Acyl carrier protein and a nanobody: what each swap does at the interface

A lone histidine is the residue to notice on this face of the target, acyl carrier protein, because the patch around it is rich in glutamates and aspartates. The binder is a nanobody, and its three variable loops (CDR1, CDR2 and CDR3) face that patch. Every pose and every outcome here is computed, and none is a laboratory measurement.

Target, acyl carrier protein: MEKTMEREEIIETIKGFLVEEFEVEEDLIEPNANLKETLDLDSLDYVDLVVIIESHFGFKVTAEDFTDIHTFEDFYNFVNNRLNG
Starting nanobody: EVQLVESGGGLVQAGGSLGLSCSASGLTVSSYANGWYRQAPGKQREFVARITIRGRTKYADTVKGRFTISRDNAKNTVYLQMNSLKPEDTAVYYCSSDLPLGEEYWGQGTLVTVSS

Computed backbone of the complex, before any changes:
């Protein structure tokens, strides 16, 4: 079994780029918080987010991948499944 | 392999200007956060400027208003424009490309000397 990143490392990476690229306060990035509302995302921000995810994790995402991603915990699970699953 | 190569360093008179370049190979600069750091003799390396993947810029307080970081994706090059130079800006300047908790790359540095 080969893992590319541990779950905690994934979480820290996501928080890091959300704070740096989207200027969100780290304290607001809680597992059950709504991703779209917390980040105040619009359509242009999703394009940027796709690029940033590929840069940090090496896999591509699409708008359809975000259909079931509502909370930060959903986001962490999604990334974990793509890297490790 | 990844290489970052700084150029443009040299001797300049106080009050003058100098432009530094950082040419990258083996990576695409727009996929990384890019930065400039400097180290004066006998001092620790210190942050100068940073440009994020989205293009947001940050500067050390000591250089705000005088230095500008930029990026030319077509040339795969990061720049630092230094204006109103002071003797305390004398240092070896290093460019970097990094991701949070991930890859980190550094150039070998270019010397900037500001004379009074």
């Amino acid at each position: 079994m080969e893992k590319t990143m541990e779950r905690e490392e994934i979480i820290e990476t996501i928080k890091g780029f959300l704070v740096e690229e989207f200027e969100v306060e780290e304290d607001l990035i809680e597992p059950n918080a709504n991703l779209k509302e917390t980040l105040d995302l619009d359509s242009l921000d999703y394009v940027d987010l796709v690029v940033i995810i590929e840069s940090h994790f090496g896999f591509k995402v699409t708008a359809e991948d975000f259909t079931d991603i509502h909370t930060f915990e959903d986001f962490y699970n999604f990334v974990n499944n793509r890297l490790n699953g | 392999e990844v290489q970052l190569v700084e150029s443009g360093g040299g001797l300049v008179q106080a009050g003058g200007s100098l432009g530094l370049s950082c040419s990258a190979s083996g990576l695409t600069v727009s996929s990384y956060a890019n930065g400039w750091y400097r180290q004066a003799p006998g001092k620790q390396r210190e942050f100068v400027a940073r440009i994020t993947i989205r293009g947001r810029t940050k500067y050390a307080d000591t250089v705000k208003g005088r230095f500008t970081i930029s990026r030319d994706n077509a040339k795969n090059t990061v720049y630092l424009q230094m204006n109103s130079l002071k003797p305390e800006d004398t240092a070896v300047y290093y460019c970097s490309s990094d991701l949070p908790l991930g890859e980190e790359y550094w150039g070998q540095g270019t010397l900037v000397t500001v004379s009074s």

Residues are numbered sequentially along each chain shown, not by an antibody scheme. The target's histidine is H56, beside S55, F57 and G58, and the nearby acids are E20, E21, E23, D45, D48 and E54. In the starting model, the binder's CDR2 covers most of the acids: R50 forms a salt bridge with E20, R54 with D45 and D48, and R56 with E23, while T52 and I53 hydrogen-bond to E21. In CDR3, L99 and P100 lie against H56, and L101 against E12. In CDR1, the backbone of S31 hydrogen-bonds to S55. This design is the first template, and it is replaced only when a variant is predicted to bind better.

Q: Trial 1 makes two swaps in the binder's CDR2, R50->T and I53->L. Is the pair expected to increase the affinity of the binder for the target?
A: No; a decrease is expected, and the template stays. There, R50 forms a salt bridge with the target's E20, while I53 hydrogen-bonds to E21 through its backbone and rests on E21 and I52. The model finds no trustworthy pose for the variant, so its contacts are unknown. Threonine has no charge to offer E20, which may contribute, but the two swaps cannot be separated.

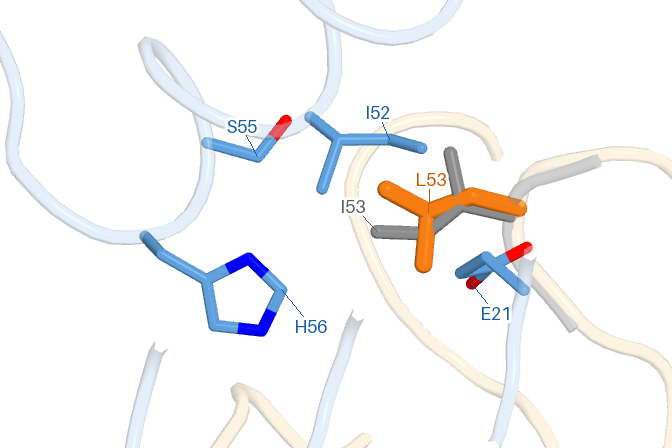
Close-up of I53->L laid onto the earlier design's pose, with the old side chain gray, the new one orange, and target residues E21, I52, S55 and H56 blue. In every panel, a dashed line is a polar contact in that particular model; a bond that most other predictions lack is treated as absent in the text.

Q: Trial 2 combines R50->H in CDR2 with L101->R in CDR3. Had the designers chosen this pair, would the binder have held onto the target more firmly?
A: No, less firmly, by the model's prediction, so the template is unchanged. R50 pairs with E20 there, and L101 lies against E12. The variant's pose is too uncertain to read. Histidine is usually a weaker positive partner than arginine, a possible reason for the drop, though L101->R may share the blame.

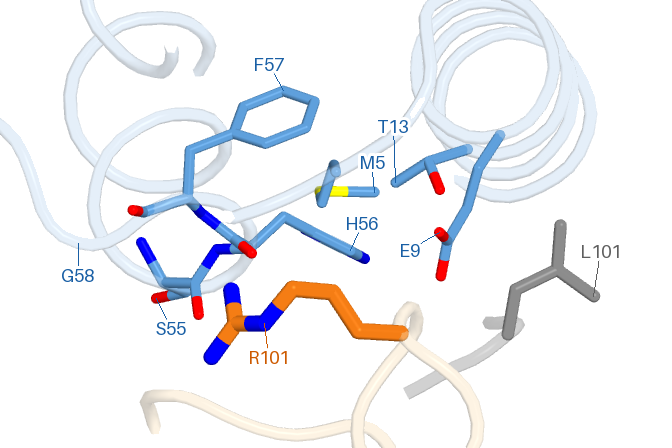
Close-up of L101->R laid onto the earlier design's pose, with target residues including M5, E9, H56 and F57.

Q: Trial 3 pairs I53->V in CDR2 with L99->F in CDR3. Determine whether predicted binding rises after these swaps.
A: It falls, and the template is kept. I53 bonds to E21 through its backbone and covers part of E21 and I52, while L99 rests on H56. No dependable pose emerges for the variant. Valine is smaller than isoleucine and phenylalanine is bulkier than leucine, so a poorer fit is a fair inference, with neither swap singled out.

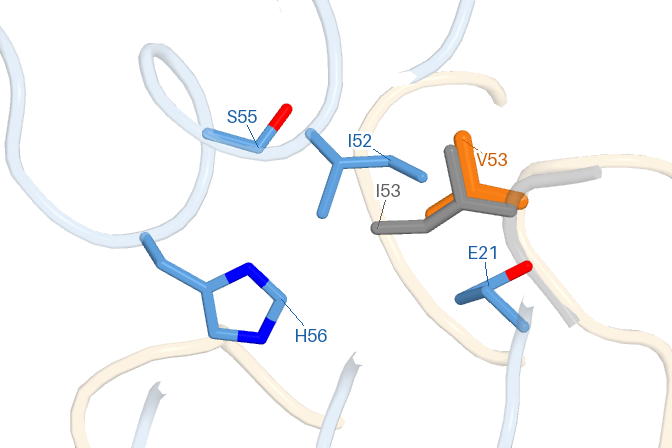
Close-up of I53->V laid onto the earlier design's pose, with target residues E21, I52, S55 and H56.

Q: Trial 4 makes one swap in CDR1, Y32->H. Is predicted binding to the target diminished in this variant?
A: Yes, diminished, and the template carries on without it. Y32 has no steady contact with the target in the template, and the variant's own pose is unclear. The contacts therefore do not explain the loss.

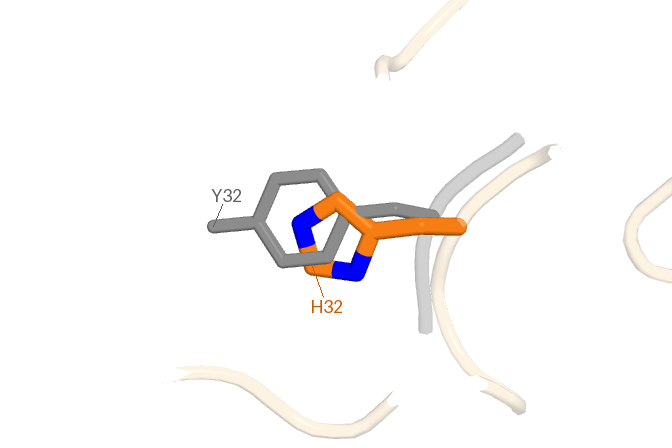
Close-up of Y32->H, with no target residue close enough to be drawn.

Q: Trial 5 joins S31->G in CDR1 to R56->S in CDR2. Is binding to the target preserved in the variant?
A: No, it is predicted to be reduced, and the template holds. S31 hydrogen-bonds to S55 through its backbone. The side chain of R56 bonds to the backbone of E20 and also lies against E23, with which it forms a salt bridge. Serine cannot keep that charge pairing, but with two swaps and no reliable pose, the cause stays open.

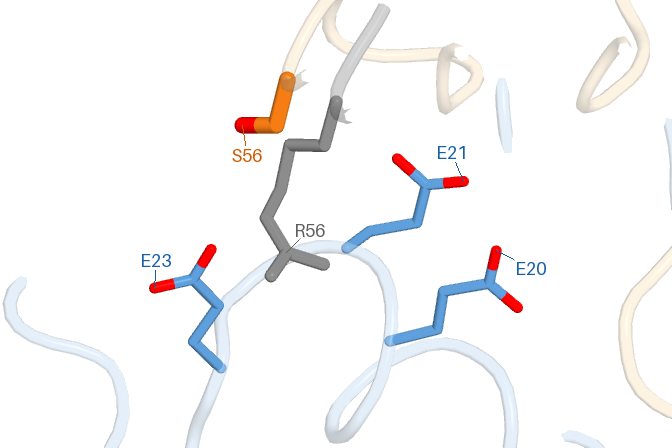
Close-up of R56->S, with target residues E20, E21 and E23.

Q: Trial 6 tests T52->K in CDR2. Is this swap expected to increase the affinity of the binder for the target?
A: No; a decrease is expected, and the template remains. T52 rests on E20 and hydrogen-bonds to E21. A lysine beside two glutamates looks favorable by charge, so charge alone does not account for the result. Its longer side chain may not fit, but the model offers no firm pose to check.

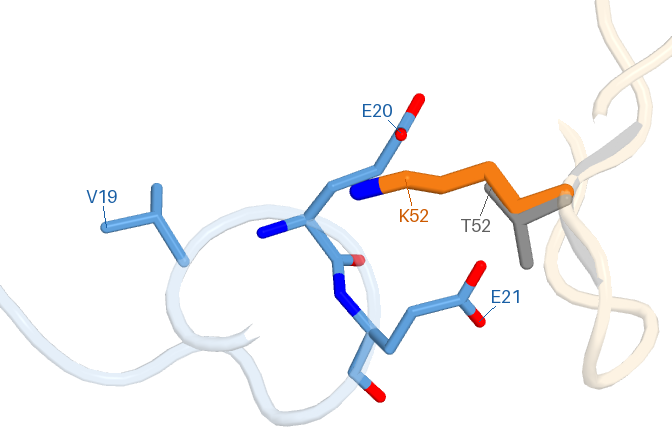
Close-up of T52->K laid onto the earlier design's pose, with target residues V19, E20 and E21.

Q: Trial 7 changes A33->P in CDR1. Had the designers chosen this swap, would the binder have held onto the target more firmly?
A: Yes, more firmly, by prediction, and the variant becomes the new template. A33 has no steady contact with the target, and P33 only grazes H56, but the whole pose shifts. Y32 and P100 now rest on S55, and R56 bonds to the backbone of E21. L99 and P100 no longer pack against H56, nor L101 against E12. The benefit probably comes from the new pose more than from the proline's own contact.

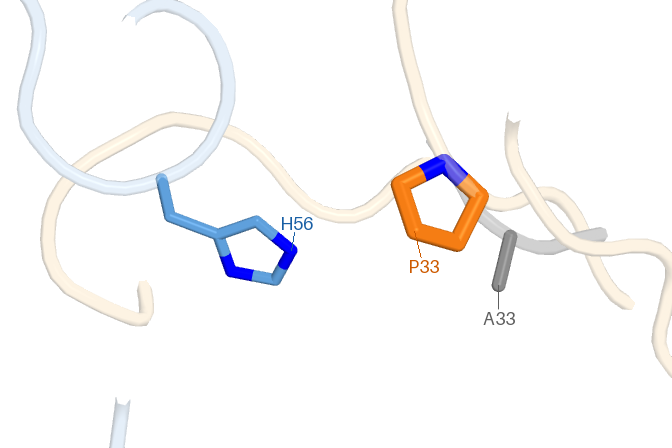
Close-up of A33->P, with target residue H56.

Q: Trial 8 introduces two aromatic residues, I53->F in CDR2 and P100->Y in CDR3. Determine whether predicted binding rises after the pair.
A: No, it falls by a wide margin, and the template stays. In the shifted pose I53 keeps its backbone bond to E21 and rests on I52, while P100 sits against S55 and G58. The variant has no pose worth trusting. Both newcomers are larger, so crowding is a plausible cause, though the swaps cannot be told apart.

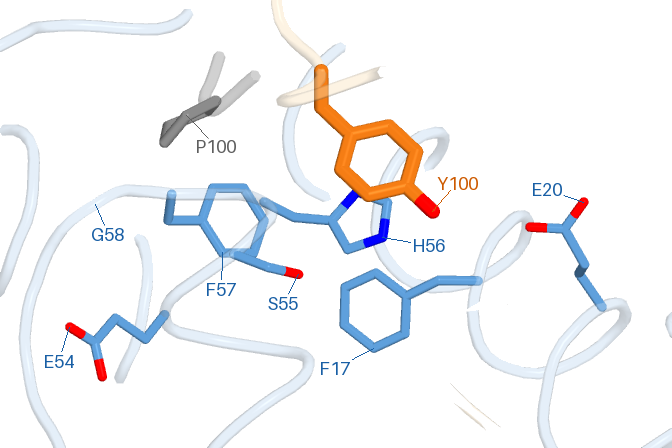
Close-up of P100->Y laid onto the earlier design's pose, with target residues including S55, H56, F57 and G58.

Q: Trial 9 places a charge in CDR1 with S31->R. Is predicted binding to the target diminished in this variant?
A: No, it is undiminished, but not improved either, so the template does not change. S31 only skims V51 and S55. R31 forms a salt bridge with E54 and a backbone hydrogen bond to S55, while R56 loses its bond to the backbone of E21. The gain and the loss may roughly cancel.

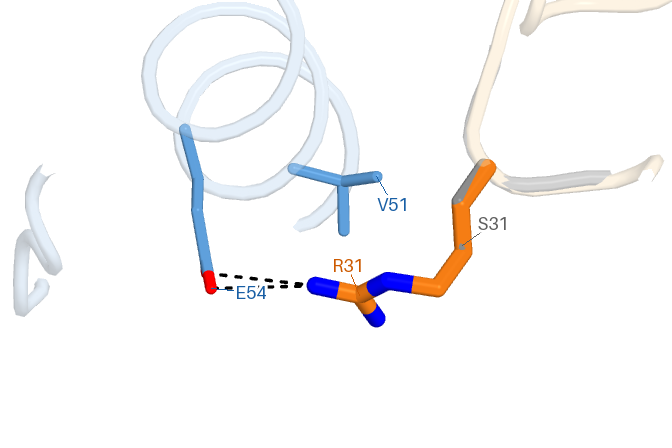
Close-up of S31->R, with target residues V51 and E54.

Q: Trial 10 makes the swap L99->S in CDR3. Is binding to the target preserved in this variant?
A: No, it is predicted to be much reduced, and the template is retained. L99 touches S55 only lightly, and where S99 would sit is unresolved. Serine is smaller and more polar, which may matter, yet so slight a contact does not explain so large a drop.

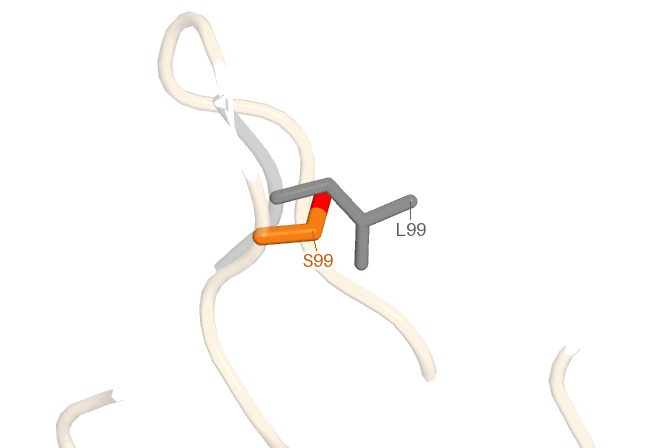
Close-up of L99->S, with no target residue close enough to be drawn.

Q: Trial 11 turns to CDR2 with R56->T. Is this swap expected to increase the affinity of the binder for the target?
A: No; a large decrease is expected, and the template stands. R56 uses its side chain to bond to the backbone of E21, and it both lies against E23 and forms a salt bridge with it. Threonine is uncharged and cannot replace that bridge. Whether this accounts for the size of the drop is uncertain, since the variant yields no clear pose.

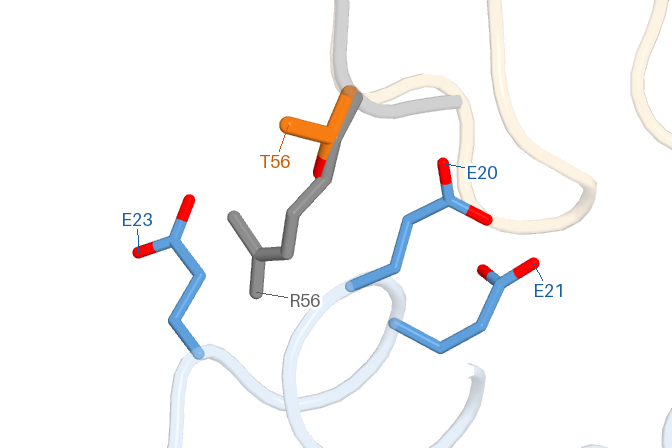
Close-up of R56->T laid onto the earlier design's pose, with target residues E20, E21 and E23.

Q: Trial 12 pairs P33->L in CDR1 with L99->I in CDR3. Had the designers chosen both, would the binder have held onto the target more firmly?
A: No, far less firmly, by prediction, and the template keeps P33 and L99. These make only glancing contact, with H56 and S55 respectively. All the residues involved are greasy, so shape is a likelier factor than polarity. The modelled pose is unreliable, and the pair cannot be split.

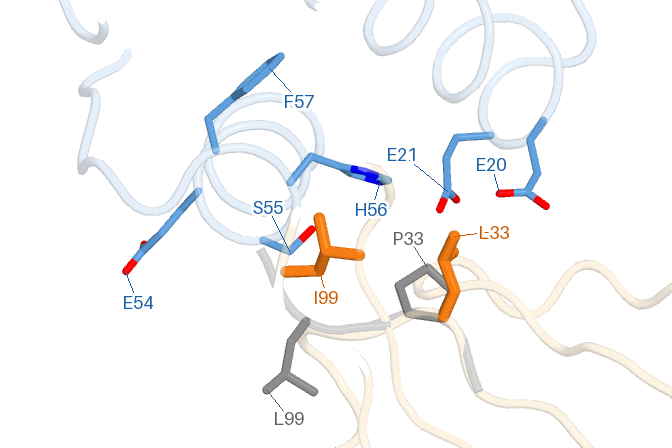
Close-up of P33->L and L99->I laid onto the earlier design's pose, with target residues including E21, S55, H56 and F57.

Q: Trial 13 combines R56->V in CDR2 with E103->R in CDR3. Determine whether predicted binding rises after these swaps.
A: It rises, and the variant becomes the template. V56 still rests on E23 but gives up the arginine's salt bridge and its bond to the backbone of E21. Position 103 has no steady contact before or after. Replacing a negative charge with a positive one may suit so acidic a target, but the contacts do not show which swap helps.

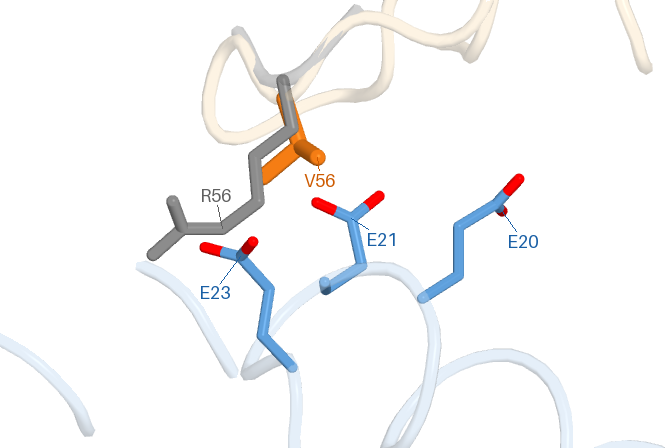
Close-up of R56->V, with target residues E20, E21 and E23.

Q: Trial 14 strips a side chain from CDR3 with L101->G. Is predicted binding to the target diminished in this variant?
A: Yes, greatly diminished, and the template stays. L101 rests on K3 and F57, and its backbone hydrogen-bonds with that of H56. Glycine has no side chain to cover the greasy F57, a likely part of the loss, although the variant's pose is not settled.

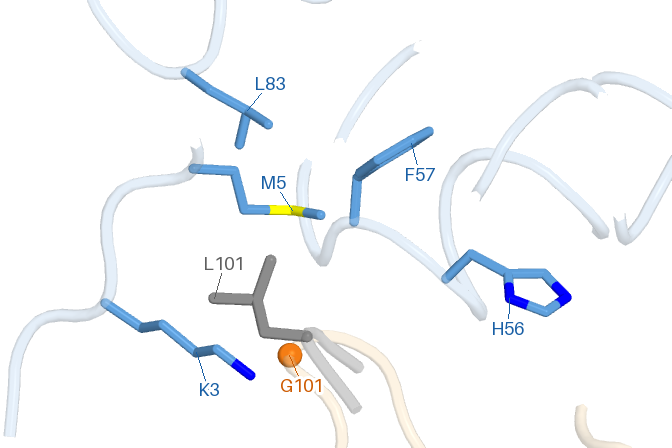
Close-up of L101->G laid onto the earlier design's pose, with target residues including K3, M5, H56 and F57.

Q: Trial 15 swaps P100->T in CDR3. Is binding to the target preserved in this variant?
A: No, a sharp reduction is predicted, and the template is untouched. P100 sits against S55 and G58. Threonine is more polar than proline, which may weaken that packing, but no credible pose is available to confirm it.

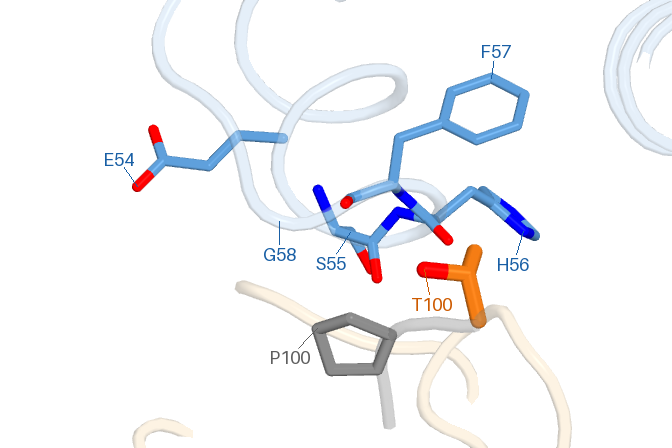
Close-up of P100->T laid onto the earlier design's pose, with target residues including S55, H56, F57 and G58.

Q: Trial 16 returns to the same position with P100->G. Is this swap expected to increase the affinity of the binder for the target?
A: No; a large decrease is expected, and P100 remains in the template. G100 has no steady contact, where P100 rests on S55 and G58. I53 gains contact with E21 and L101 with M5, but L101 loses F57 and its backbone bond with H56. The missing side chain is a reasonable explanation.

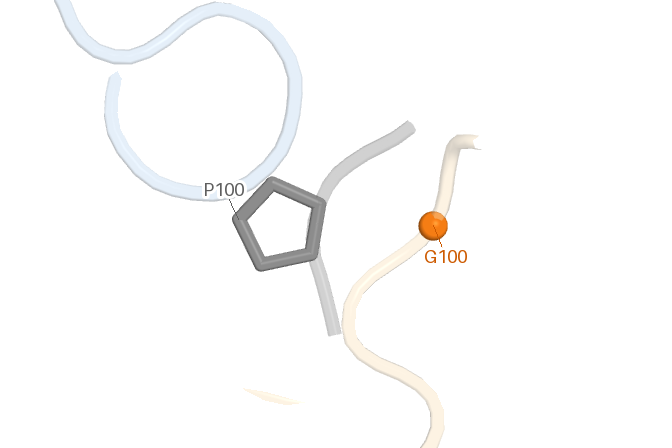
Close-up of P100->G, with the old binder laid onto the new pose and no target residue close enough to be drawn.

Q: Trial 17 makes Y32->H in CDR1 again, now alongside P33, V56 and R103. Had the designers chosen it here, would the binder have held onto the target more firmly?
A: Yes, more firmly, by prediction, and the variant becomes the template. The same swap is predicted to hurt the starting design, so its effect depends on the surrounding sequence. Y32 rests on S55, while H32 barely reaches it, and P100 also loses its packing on S55. Contacts shrink, so they do not explain the gain.

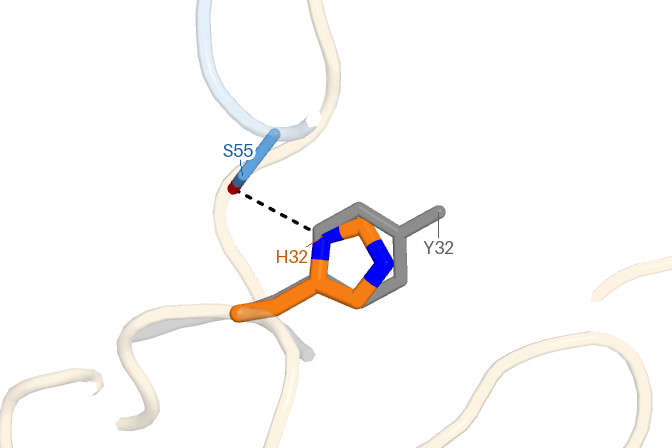
Close-up of Y32->H, with target residue S55.

Q: Trial 18 isolates I53->L in CDR2. Determine whether predicted binding rises after this swap.
A: No, it falls, and the template keeps I53. Both residues make the backbone hydrogen bond to E21 and rest on V51 and I52, and L53 touches E21 and S55 as well. More contact does not mean a better prediction here. The two side chains are equally greasy and differ only in shape, which may be what counts.

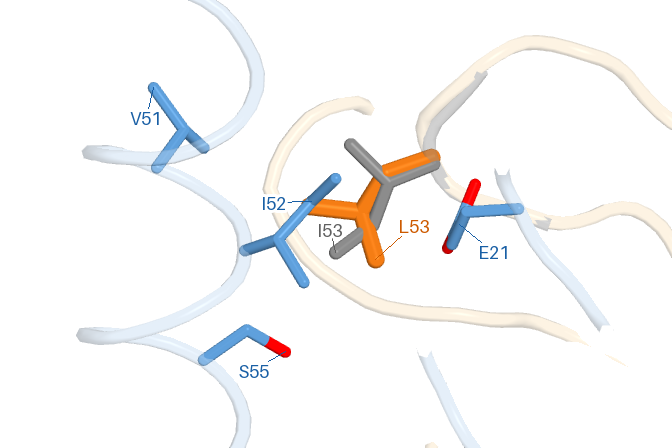
Close-up of I53->L, with target residues E21, V51, I52 and S55.

Q: Trial 19 pairs I53->K in CDR2 with L99->N in CDR3. Is predicted binding to the target diminished in this variant?
A: Yes, severely diminished, and the template stays. I53 rests on V51 and I52 and bonds to E21 through its backbone, while L99 brushes S55. Both swaps replace a greasy side chain with a polar one, a poor match for V51 and I52 at least. The variant's pose is indistinct, and the two effects cannot be separated.

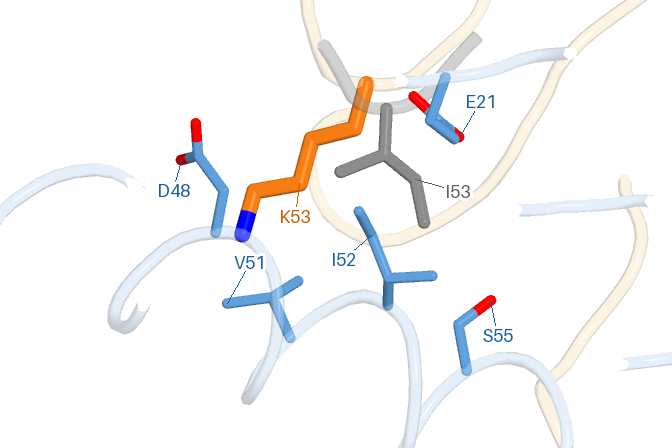
Close-up of I53->K laid onto the earlier design's pose, with target residues including E21, D48, V51 and I52.

The template now standing is the overall best, predicted to bind far better than the start. It carries Y32->H, A33->P, R56->V and E103->R.

Best design: EVQLVESGGGLVQAGGSLGLSCSASGLTVSSHPNGWYRQAPGKQREFVARITIRGVTKYADTVKGRFTISRDNAKNTVYLQMNSLKPEDTAVYYCSSDLPLGREYWGQGTLVTVSS

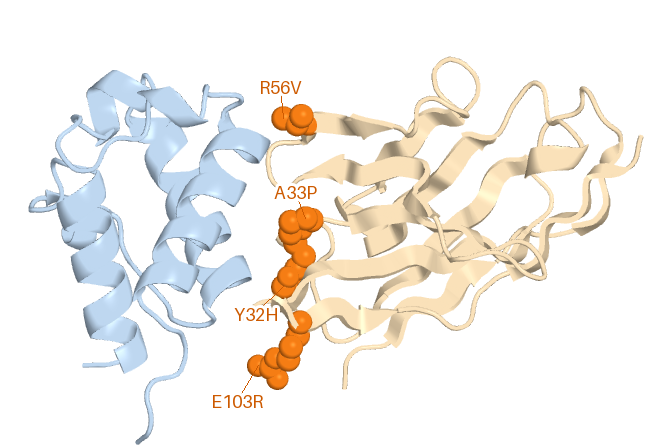
The whole final complex, with the target pale blue, the binder pale orange, and the side chains that differ from the start shown as orange spheres.

Q: What does this target want from a binder?
A: The predictions favor positive charge over the acids, set beside compact greasy side chains. R54 looks central, bonding to E21 and forming salt bridges with D45 and D48, though no trial tests it. R50 pairs with E20, and both trials that replace it do worse, each with a second swap. At 52, threonine is favored over lysine. At 53, isoleucine is favored: leucine alone does worse, and valine, phenylalanine and lysine do worse in pairs.

In CDR3, the predictions favor keeping L99, P100 and L101. Serine at 99, threonine or glycine at 100, and glycine at 101 each cause a large predicted loss alone. In CDR1, proline at 33 helps alone, arginine at 31 is neutral, and histidine at 32 helps only in the later background. At 56, valine does well alongside E103->R, whereas threonine alone does far worse, so the salt bridge to E23 seems dispensable in that setting. The choices to avoid are polar or stripped-down residues in the CDR3 stretch from 99 to 101, and the assumption that an added charge or extra contact must help.